The target is the UPF0225 protein KKC70_12105 from Pseudomonadota.

Target sequence: MKRKPAVEQCPCGSGRSYAECCHLLHDGAAARDAEALMRSRYSAYVLGLGDYLLASWHSTTRPPDLDLKAGPKWLGLSVLRHETTGPDSASVEFVARYKAGGRAGRLGEVSRFERVDGRWYYLDGAVSE

Starting antibody Fv, numbered sequentially along each chain: VH: QVQLVQSGAEVKKPGASVKVSCKGSGYTFTSYAIHWVRQAPGQRLEWIGEIDPEDGETRYNQKFKGRVTLTVDISASTAYMELSSLRSEDTAVYYCARLKDSLMVFDIWGQGTLVTVSS VL: DVVMTQSPLSLPVTPGEPASISCRSSQSLQLFNPYYLLNWYLQKPGQSPQLLIYGASNRASGVPDRFSGSGSGTDFTLKISRVEAEDVGVYYCMQTLHDPFTFGQGTKVEIK

Predicted starting complex, target first:
């Protein structure tokens, strides 16, 4: 009896496997653009990769540490817009869906990114309603 | 003019039940969960539970489970909270509130309904 | 249940002076990045609560800029840069990350 193996899709919702998508960035590859970085950071939240989140954070806005233990269950990501705002700056608007405390919620954010020495970093974000 | 309007004050004896209504207007009633919160005199606010008007799904604070029932009448855009086996400790102002789940806040509150339980 | 602890419980102020209210949670309220599901409400005398701050630091629509929220993890603060007479009432912090939703004890702000 043959059973097809389950394809492990990337948490970021790109439609590709984790191995062919965000895993490459988690292993050290540079993000092609701000959207790729944003997707890799979402996947890092899903997978609890706190060191990756801190390392991909812009040095001027990086928190001293990050507690992921009490985090929600992430249910999916929808990227709404990706705009280049300068040669080394971009913004990405997304909605992340989650479940916490037995009830569903969603977080909309417009995130800003900067490229420093050829690598993209998360700068900050604003909640979108 | 988005608003939630609640039924009037109630006086009840211990052991009775009370049913408070909460009518929504000025918005799509089924798009927002209705939550219930109470405030006993001089006490903090206390979350009772919620109902999703779209499918009738409820979630209750365990403290009240077994004594509280939340329902909706979609055609009347009205949510109801029924609390049974009343005790003097249930004397409080009862609020309904709408949850804005994009921010996880109560953005609109009813005016409150005083329920007094006394012998 | 997540316990929300406010300090002080009573805060008499002179109009024009600043006010600061602390809220601590027994568990982290972190959702994502710098976002925390910690909200502040004001209940003016004889009224239902009204939203002031969401996500620890964002003012709700129509809230004056003298109100500000800050904090992270389990420790949060609401500040009023210059208290006005209309600011009297009871201030509550509330968490919406954990089941059940829970409120702090309240901080009564009054003019002395």
């Amino acid at each position: 009896m043959k059973r097809k193996p389950a394809v492990e899709q990337c948490p970021c919702g790109s439609g590709r496997s984790y191995a062919e998508c965000c895993h490459l960035l988690h292993d050290g590859a540079a993000a092609r653009d701000a959207e790729a970085l944003m997707r890799s950071r979402y996947s890092a939240y899903v997978l609890g990769l706190g060191d990756y989140l801190l390392a991909s954070w812009h040095s001027t806005t990086r928190p001293p540490d990050l507690d992921l233990k009490a985090g929600p269950k992430w249910l999916g990501l929808s990227v709404l817009r990706h705009e280049t705002t300068g040669p080394d700056s971009a913004s990405v608007e997304f909605v992340a869906r989650y479940k916490a405390g037995g009830r569903a919620g969603r977080l909309g954010e417009v995130s800003r990114f900067e490229r420093v020495d050829g690598r993209w970093y998360y700068l900050d974000g604003a909640v979108s309603e | 003019q988005v608003q939630l309007v609640q039924s009037g004050a109630e006086v009840k004896k211990p052991g009775a039940s009370v049913k408070v209504s909460c009518k929504g207007s000025g918005y799509t009633f089924t798009s927002y969960a209705i939550h219930w919160v109470r405030q006993a005199p001089g006490q903090r606010l206390e979350w009772i539970g919620e109902i999703d008007p779209e499918d009738g799904e409820t979630r209750y604070n365990q403290k009240f489970k077994g004594r509280v029932t939340l329902t909706v009448d979609i055609s009347a855009s009205t949510a109801y909270m029924e609390l049974s086996s009343l005790r003097s400790e249930d004397t409080a102002v009862y609020y309904c509130a709408r949850l804005k789940d994009s921010l996880m806040v109560f953005d609109i509150w009813g005016q409150g309904t005083l329920v007094t339980v006394s012998s | 249940d997540v316990v929300m602890t406010q300090s002080p419980l009573s805060l008499p102020v002179t109009p024009g002076e600043p006010a600061s209210i602390s809220c601590r949670s027994s568990q982290s309220l972190q959702l994502f990045n710098p976002y925390y599901l910690l909200n502040w409400y004001l209940q003016k005398p004889g009224q239902s609560p009204q939203l002031l701050i969401y996500g620890a630091s964002n003012r709700a629509s129509g809230v004056p800029d003298r109100f500000s929220g800050s904090g992270s993890g389990t420790d949060f603060t609401l500040k009023i840069s210059r208290v006005e007479a209309e600011d009297v009432g009871v201030y509550y912090c509330m968490q919406t990350l954990h089941d059940p939703f829970t409120f702090g004890q309240g901080t009564k702000v009054e003019i002395k």

Every structure and outcome here is computed, and none comes from a measurement.

## Mutant 1

What happens with light-chain N33L in CDR-L1 and D99L in CDR-L3?

Prediction: The pair ranks lower than the starting design, which remains the reference, our best design so far. Light-chain L33 gives up hydrogen bonds to target R41 and Y45 to lie against W57, P63 and L66. Light-chain position 99 shifts from target G101 to R103. The lost hydrogen bonds may matter, but neither substitution is tested alone.

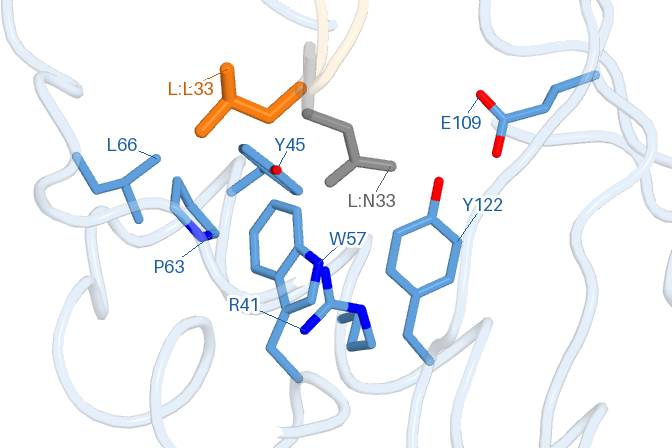
Light-chain N33L, with the old side chain gray, the new one orange, and target residues including R41, Y45 and W57 blue. In every panel, a dashed line is a polar contact in that particular model; only those that persist from model to model count as bonds in the text.

## Mutant 2

How does light-chain L37V in CDR-L1 fare alongside light-chain D99K?

Prediction: This mutant is predicted to weaken binding. The shorter light-chain V37 no longer reaches target Y98, while light-chain K99 still touches target G101 despite the reversed charge. Target R103 also switches its salt bridge from heavy-chain E50 to D52. Either substitution could be responsible.

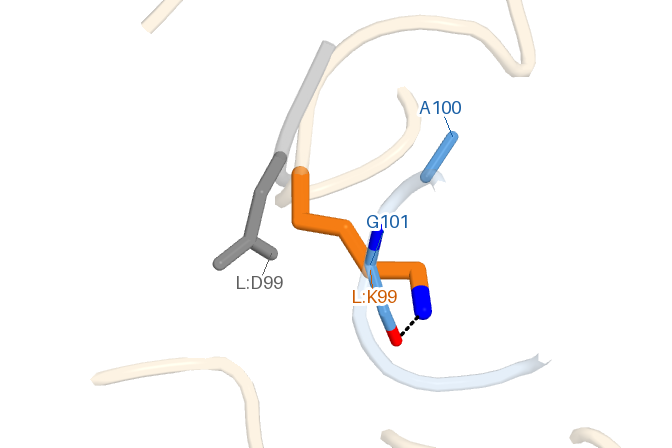
Light-chain D99K near target A100 and G101, with the old binder overlaid on the new pose.

## Mutant 3

What does heavy-chain M104L do in CDR-H3?

Prediction: It is expected to enhance affinity and becomes the reference. Methionine rests against target R103, whereas leucine meets Y98, A100 and G105. Heavy-chain D101 also gains a backbone hydrogen bond with target R106. A branched, less flexible side chain may seat the loop better against these target strands.

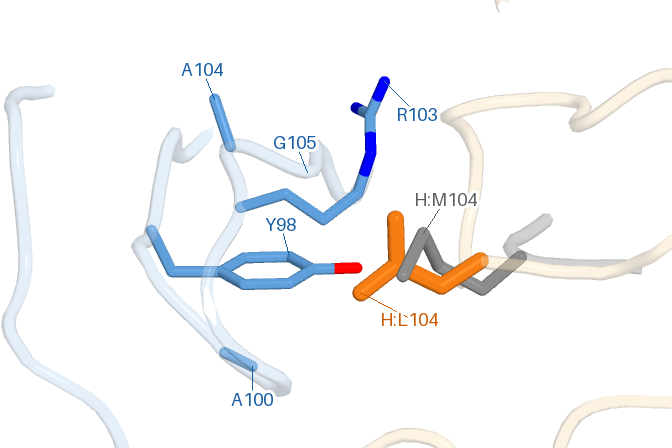
Heavy-chain M104L with target Y98, A100, R103 and G105.

## Mutant 4

What about light-chain Y35L in CDR-L1?

Prediction: The mutant ranks about level with the reference and is not kept. Leucine preserves tyrosine's contacts with target L107 and V127 but loses its hydrogen bonds to E109 and the V127 backbone. Those bonds may be dispensable, or new polar contacts elsewhere may compensate.

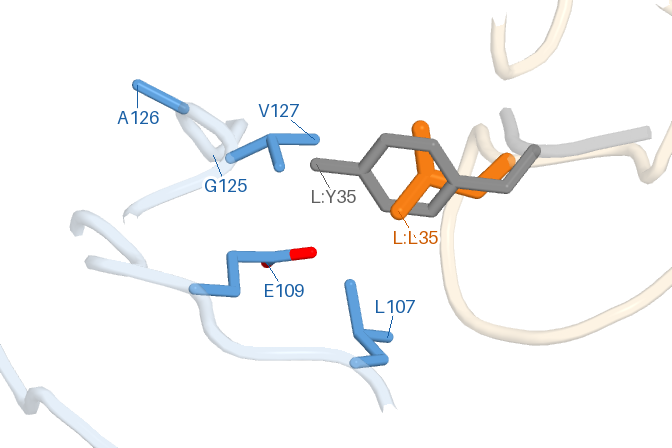
Light-chain Y35L beside target L107, E109 and V127.

## Mutant 5

How does CDR-H3 respond to heavy-chain S102M and L103W?

Prediction: Expected affinity is essentially unchanged, so the reference stands. Heavy-chain S102 only grazes target R106, while methionine lies along R106, L107 and E129. Tryptophan keeps leucine's packing but loses a backbone hydrogen bond to target Y98. The salt bridge from heavy-chain K100 to target E129 also disappears, so gains and losses may cancel.

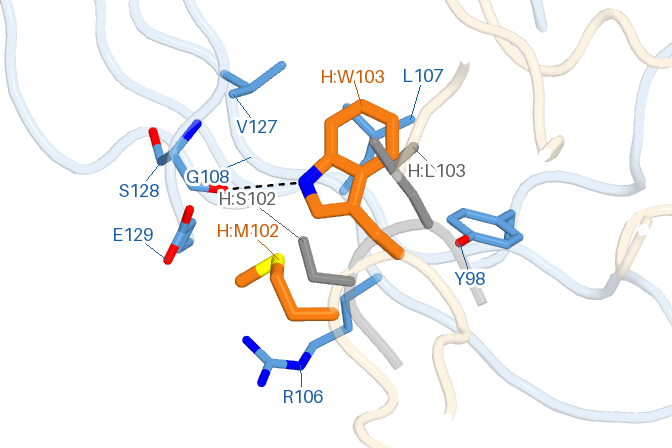
Heavy-chain S102M and L103W with target R106, L107, V127 and E129.

## Mutant 6

What is the effect of heavy-chain L104A?

Prediction: Alanine is predicted to diminish binding, and leucine stays. Where leucine fits against target Y98, A100 and G105, the lone methyl group only brushes Y98 and R103. Since leucine also outranks methionine, this site seems to reward shape as well as hydrophobic bulk.

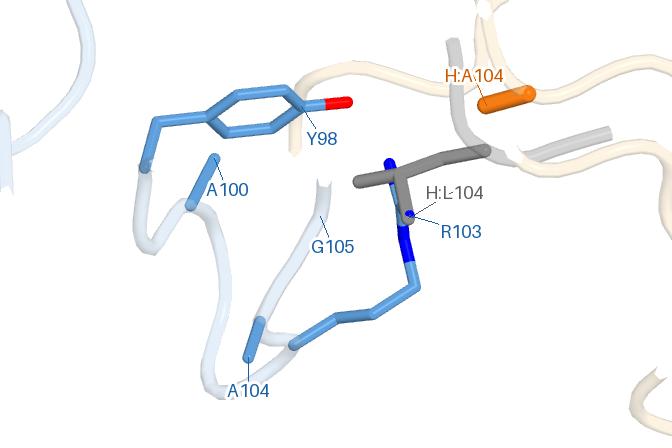
Heavy-chain L104A near target Y98, A100 and G105.

## Mutant 7

Where does a mutant with heavy-chain S102T and, in CDR-L3, light-chain F101W rank?

Prediction: It ranks lower than the reference. Threonine adds a hydrogen bond to target R106, and the larger light-chain ring moves from target G101 to R103. Meanwhile, heavy-chain L104 loses touch with target A100, and contacts to target G102 drop away. Disturbing this patch may cost more than the new bond returns.

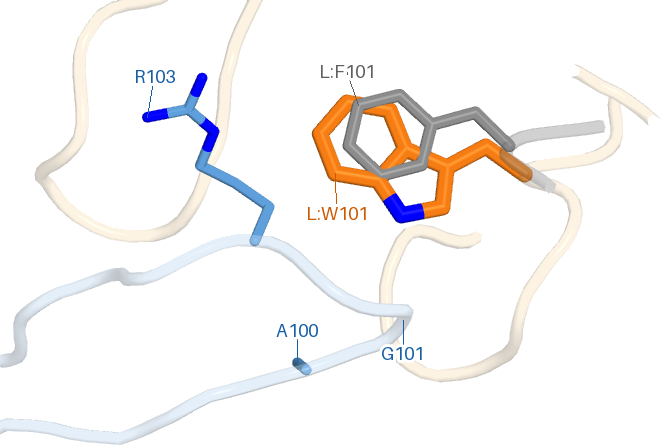
Light-chain F101W with target A100, G101 and R103.

## Mutant 8

What follows from pairing heavy-chain L99Y in CDR-H3 with light-chain N33D?

Prediction: The pair is expected to reduce affinity sharply. Light-chain N33 makes only glancing contacts in the current reference, while aspartate gains a salt bridge to target R41 and hydrogen bonds to Y45. Heavy-chain position 99 stays against target R103. These contacts do not explain the drop, although heavy-chain D101 losing its hold on target R106 may contribute.

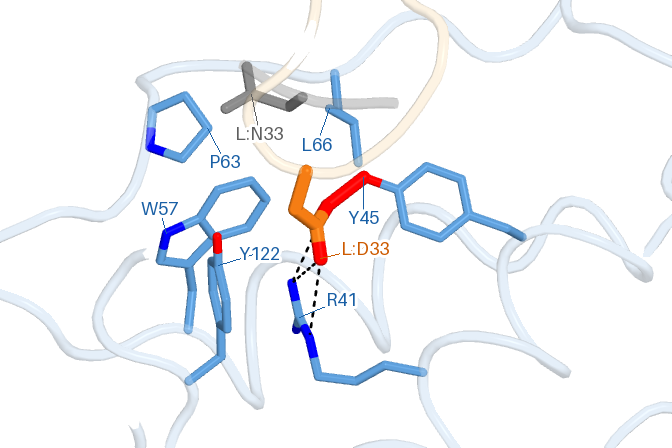
Light-chain N33D among target R41, Y45, W57 and Y122.

## Mutant 9

How do heavy-chain V105R in CDR-H3 and light-chain L97M in CDR-L3 fare together?

Prediction: They are predicted to boost binding, and both join the reference. Valine has no consistent target contact, but the long, positive arginine forms a salt bridge with target E129. Methionine keeps the backbone hydrogen bond to target G101 and adds packing against G71 and P72. Either gain could account for the result.

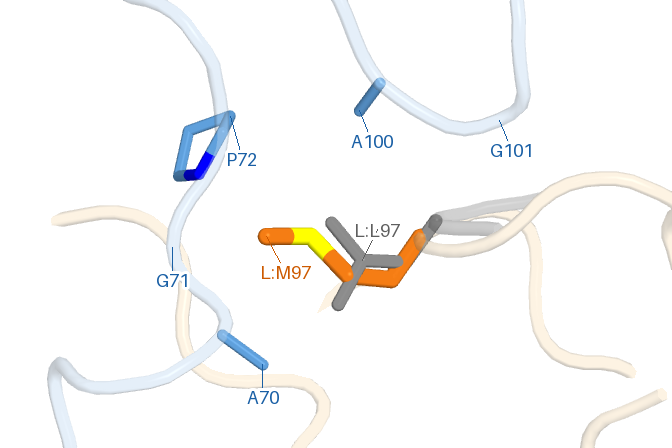
Light-chain L97M beside target G71, P72 and G101.

## Mutant 10

What do light-chain Q30Y and Y35H do in CDR-L1?

Prediction: This mutant ranks higher and becomes the reference. Where glutamine skims the surface, light-chain Y30 settles against target Y45, L66 and L68 and hydrogen-bonds to Y45. Light-chain H35 keeps the contact with target L107 and the hydrogen bond to E109, but lets go of V127. An aromatic ring plausibly suits the hydrophobic patch around target Y45, though the two effects cannot be separated.

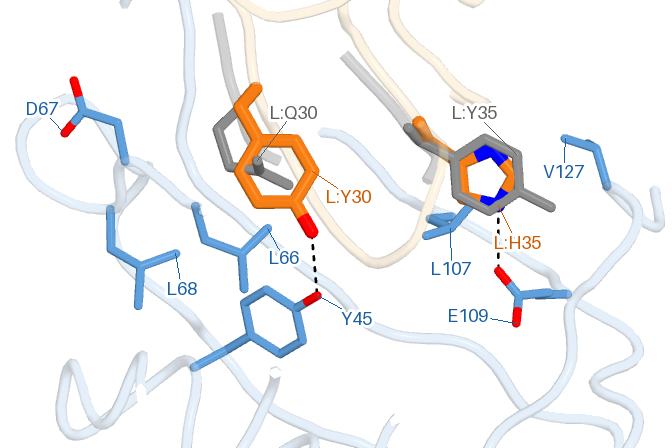
Light-chain Q30Y and Y35H with target Y45, L66, L68, L107 and E109.

## Mutant 11

What if heavy-chain R59T in CDR-H2 accompanies light-chain L31W in CDR-L1?

Prediction: The combination is predicted to weaken binding. The short threonine loses arginine's hydrogen bonds to the backbone of target G101 and G102. Tryptophan retains leucine's contacts with target P72, W74 and Y98 but misses L107. Both are plausible costs.

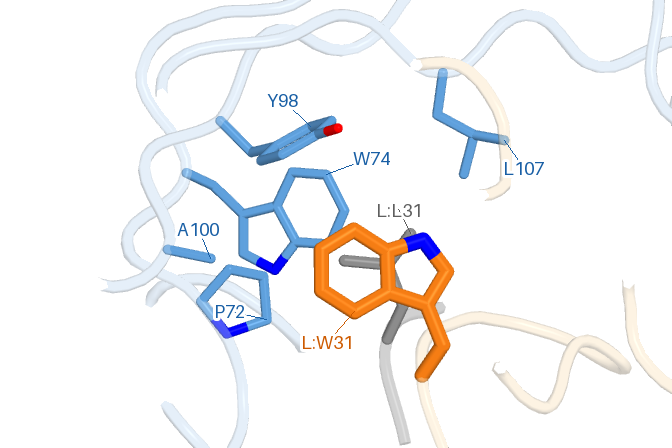
Light-chain L31W near target P72, W74, Y98 and L107.

## Mutant 12

How does the light-chain framework substitution Y54K compare?

Prediction: It ranks about the same and is not carried forward. Tyrosine hardly reaches target V127 and E129, whereas lysine forms a salt bridge with E129. That glutamate already pairs with heavy-chain K100 and R105, so another partner may add little. Heavy-chain L103 also loses contacts with target Y98 and L107.

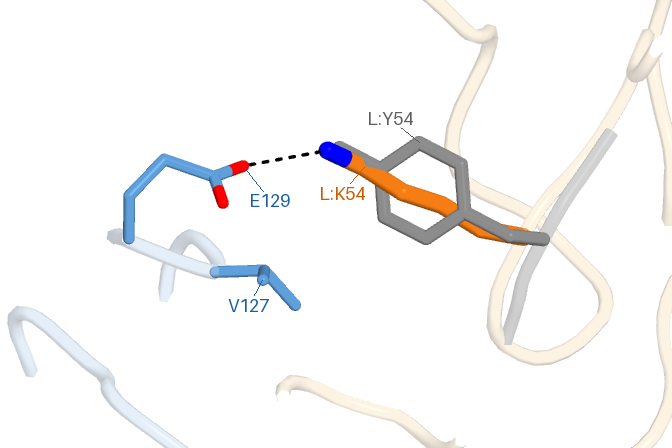
Light-chain Y54K with target V127 and E129.

## Mutant 13

What comes of heavy-chain L103I with light-chain D99Y?

Prediction: Together they are predicted to diminish binding greatly. Isoleucine still touches target L107 and V127 but loses the backbone hydrogen bond to Y98. Tyrosine adds contact with target R103, while heavy-chain R59 loses its bond to target G101. Branching next to the backbone may strain CDR-H3, or the ring may crowd the target loop.

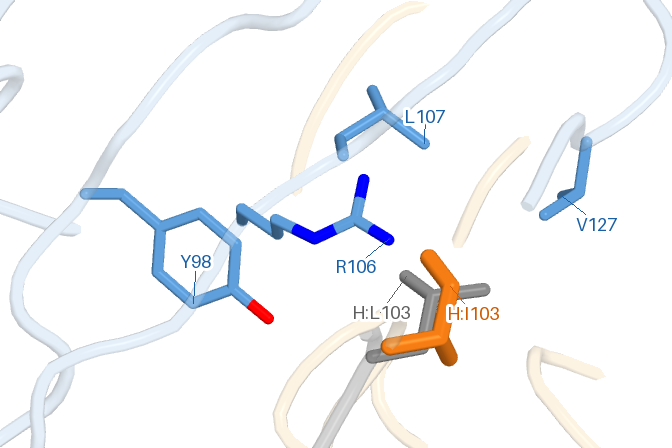
Heavy-chain L103I beside target Y98, R106, L107 and V127.

## Mutant 14

What does light-chain L31W do by itself?

Prediction: It ranks far lower, so the reference holds. Tryptophan touches target P72, W74, Y98 and L107 just as leucine does, so the contacts offer little explanation. The large ring may fit poorly, consistent with both mutants that carry it, though why the drop is smaller alongside heavy-chain R59T is unclear.

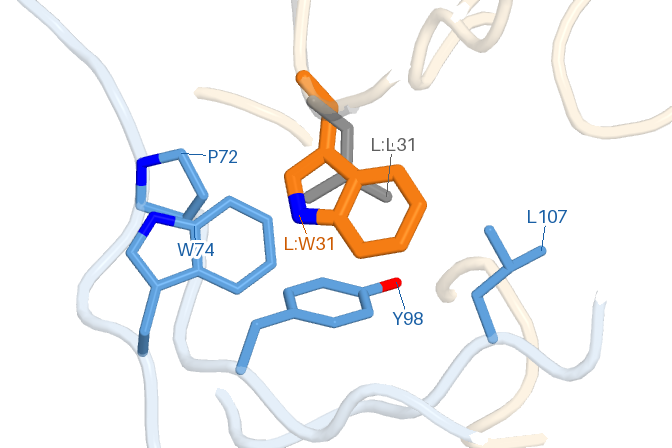
Light-chain L31W among target P72, W74, Y98 and L107.

## What the predictions favor

The best design is mutant 10, which ranks far higher than the start and has a confidently predicted interface. It carries heavy-chain M104L and V105R with light-chain Q30Y, Y35H and L97M.

Final sequence: VH: QVQLVQSGAEVKKPGASVKVSCKGSGYTFTSYAIHWVRQAPGQRLEWIGEIDPEDGETRYNQKFKGRVTLTVDISASTAYMELSSLRSEDTAVYYCARLKDSLLRFDIWGQGTLVTVSS VL: DVVMTQSPLSLPVTPGEPASISCRSSQSLYLFNPHYLLNWYLQKPGQSPQLLIYGASNRASGVPDRFSGSGSGTDFTLKISRVEAEDVGVYYCMQTMHDPFTFGQGTKVEIK

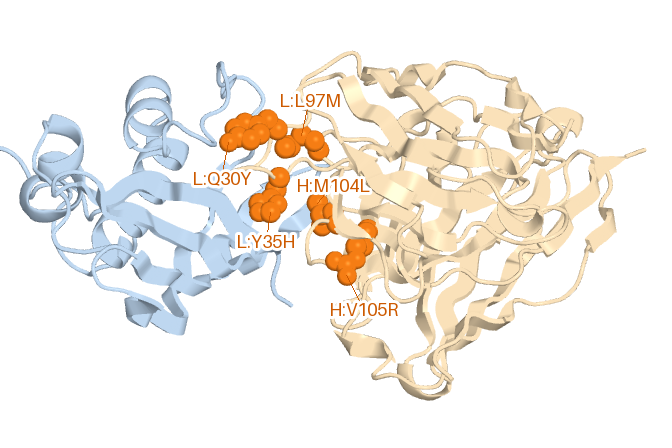
The final complex, with the target pale blue, the binder pale orange, and side chains that differ from the start as orange spheres.

In CDR-H3, the clearest preference is for leucine at heavy-chain position 104, against target Y98, A100 and G105. Heavy-chain D101 and L103 bond to the backbone of target R106, while the positive heavy-chain K100 and R105 meet target E129. Nearby, heavy-chain E50 pairs with target R103, and heavy-chain R59 and light-chain M97 hold the target backbone at G101.

In CDR-L1, the predictions favor hydrophobic packing bordered by neutral hydrogen-bonding groups. Light-chain Y30, L31 and F32 cover the surface around target Y45, W74 and L107, while light-chain N33 and H35 between them bond to target R41, Y45 and E109.

The predictions argue most directly against alanine at heavy-chain position 104 and tryptophan at light-chain position 31. Replacing light-chain N33 or D99 also looks unfavorable, though only paired substitutions support this. An extra salt bridge or a larger ring is not enough by itself to raise predicted affinity, so each new contact should be weighed against those it displaces.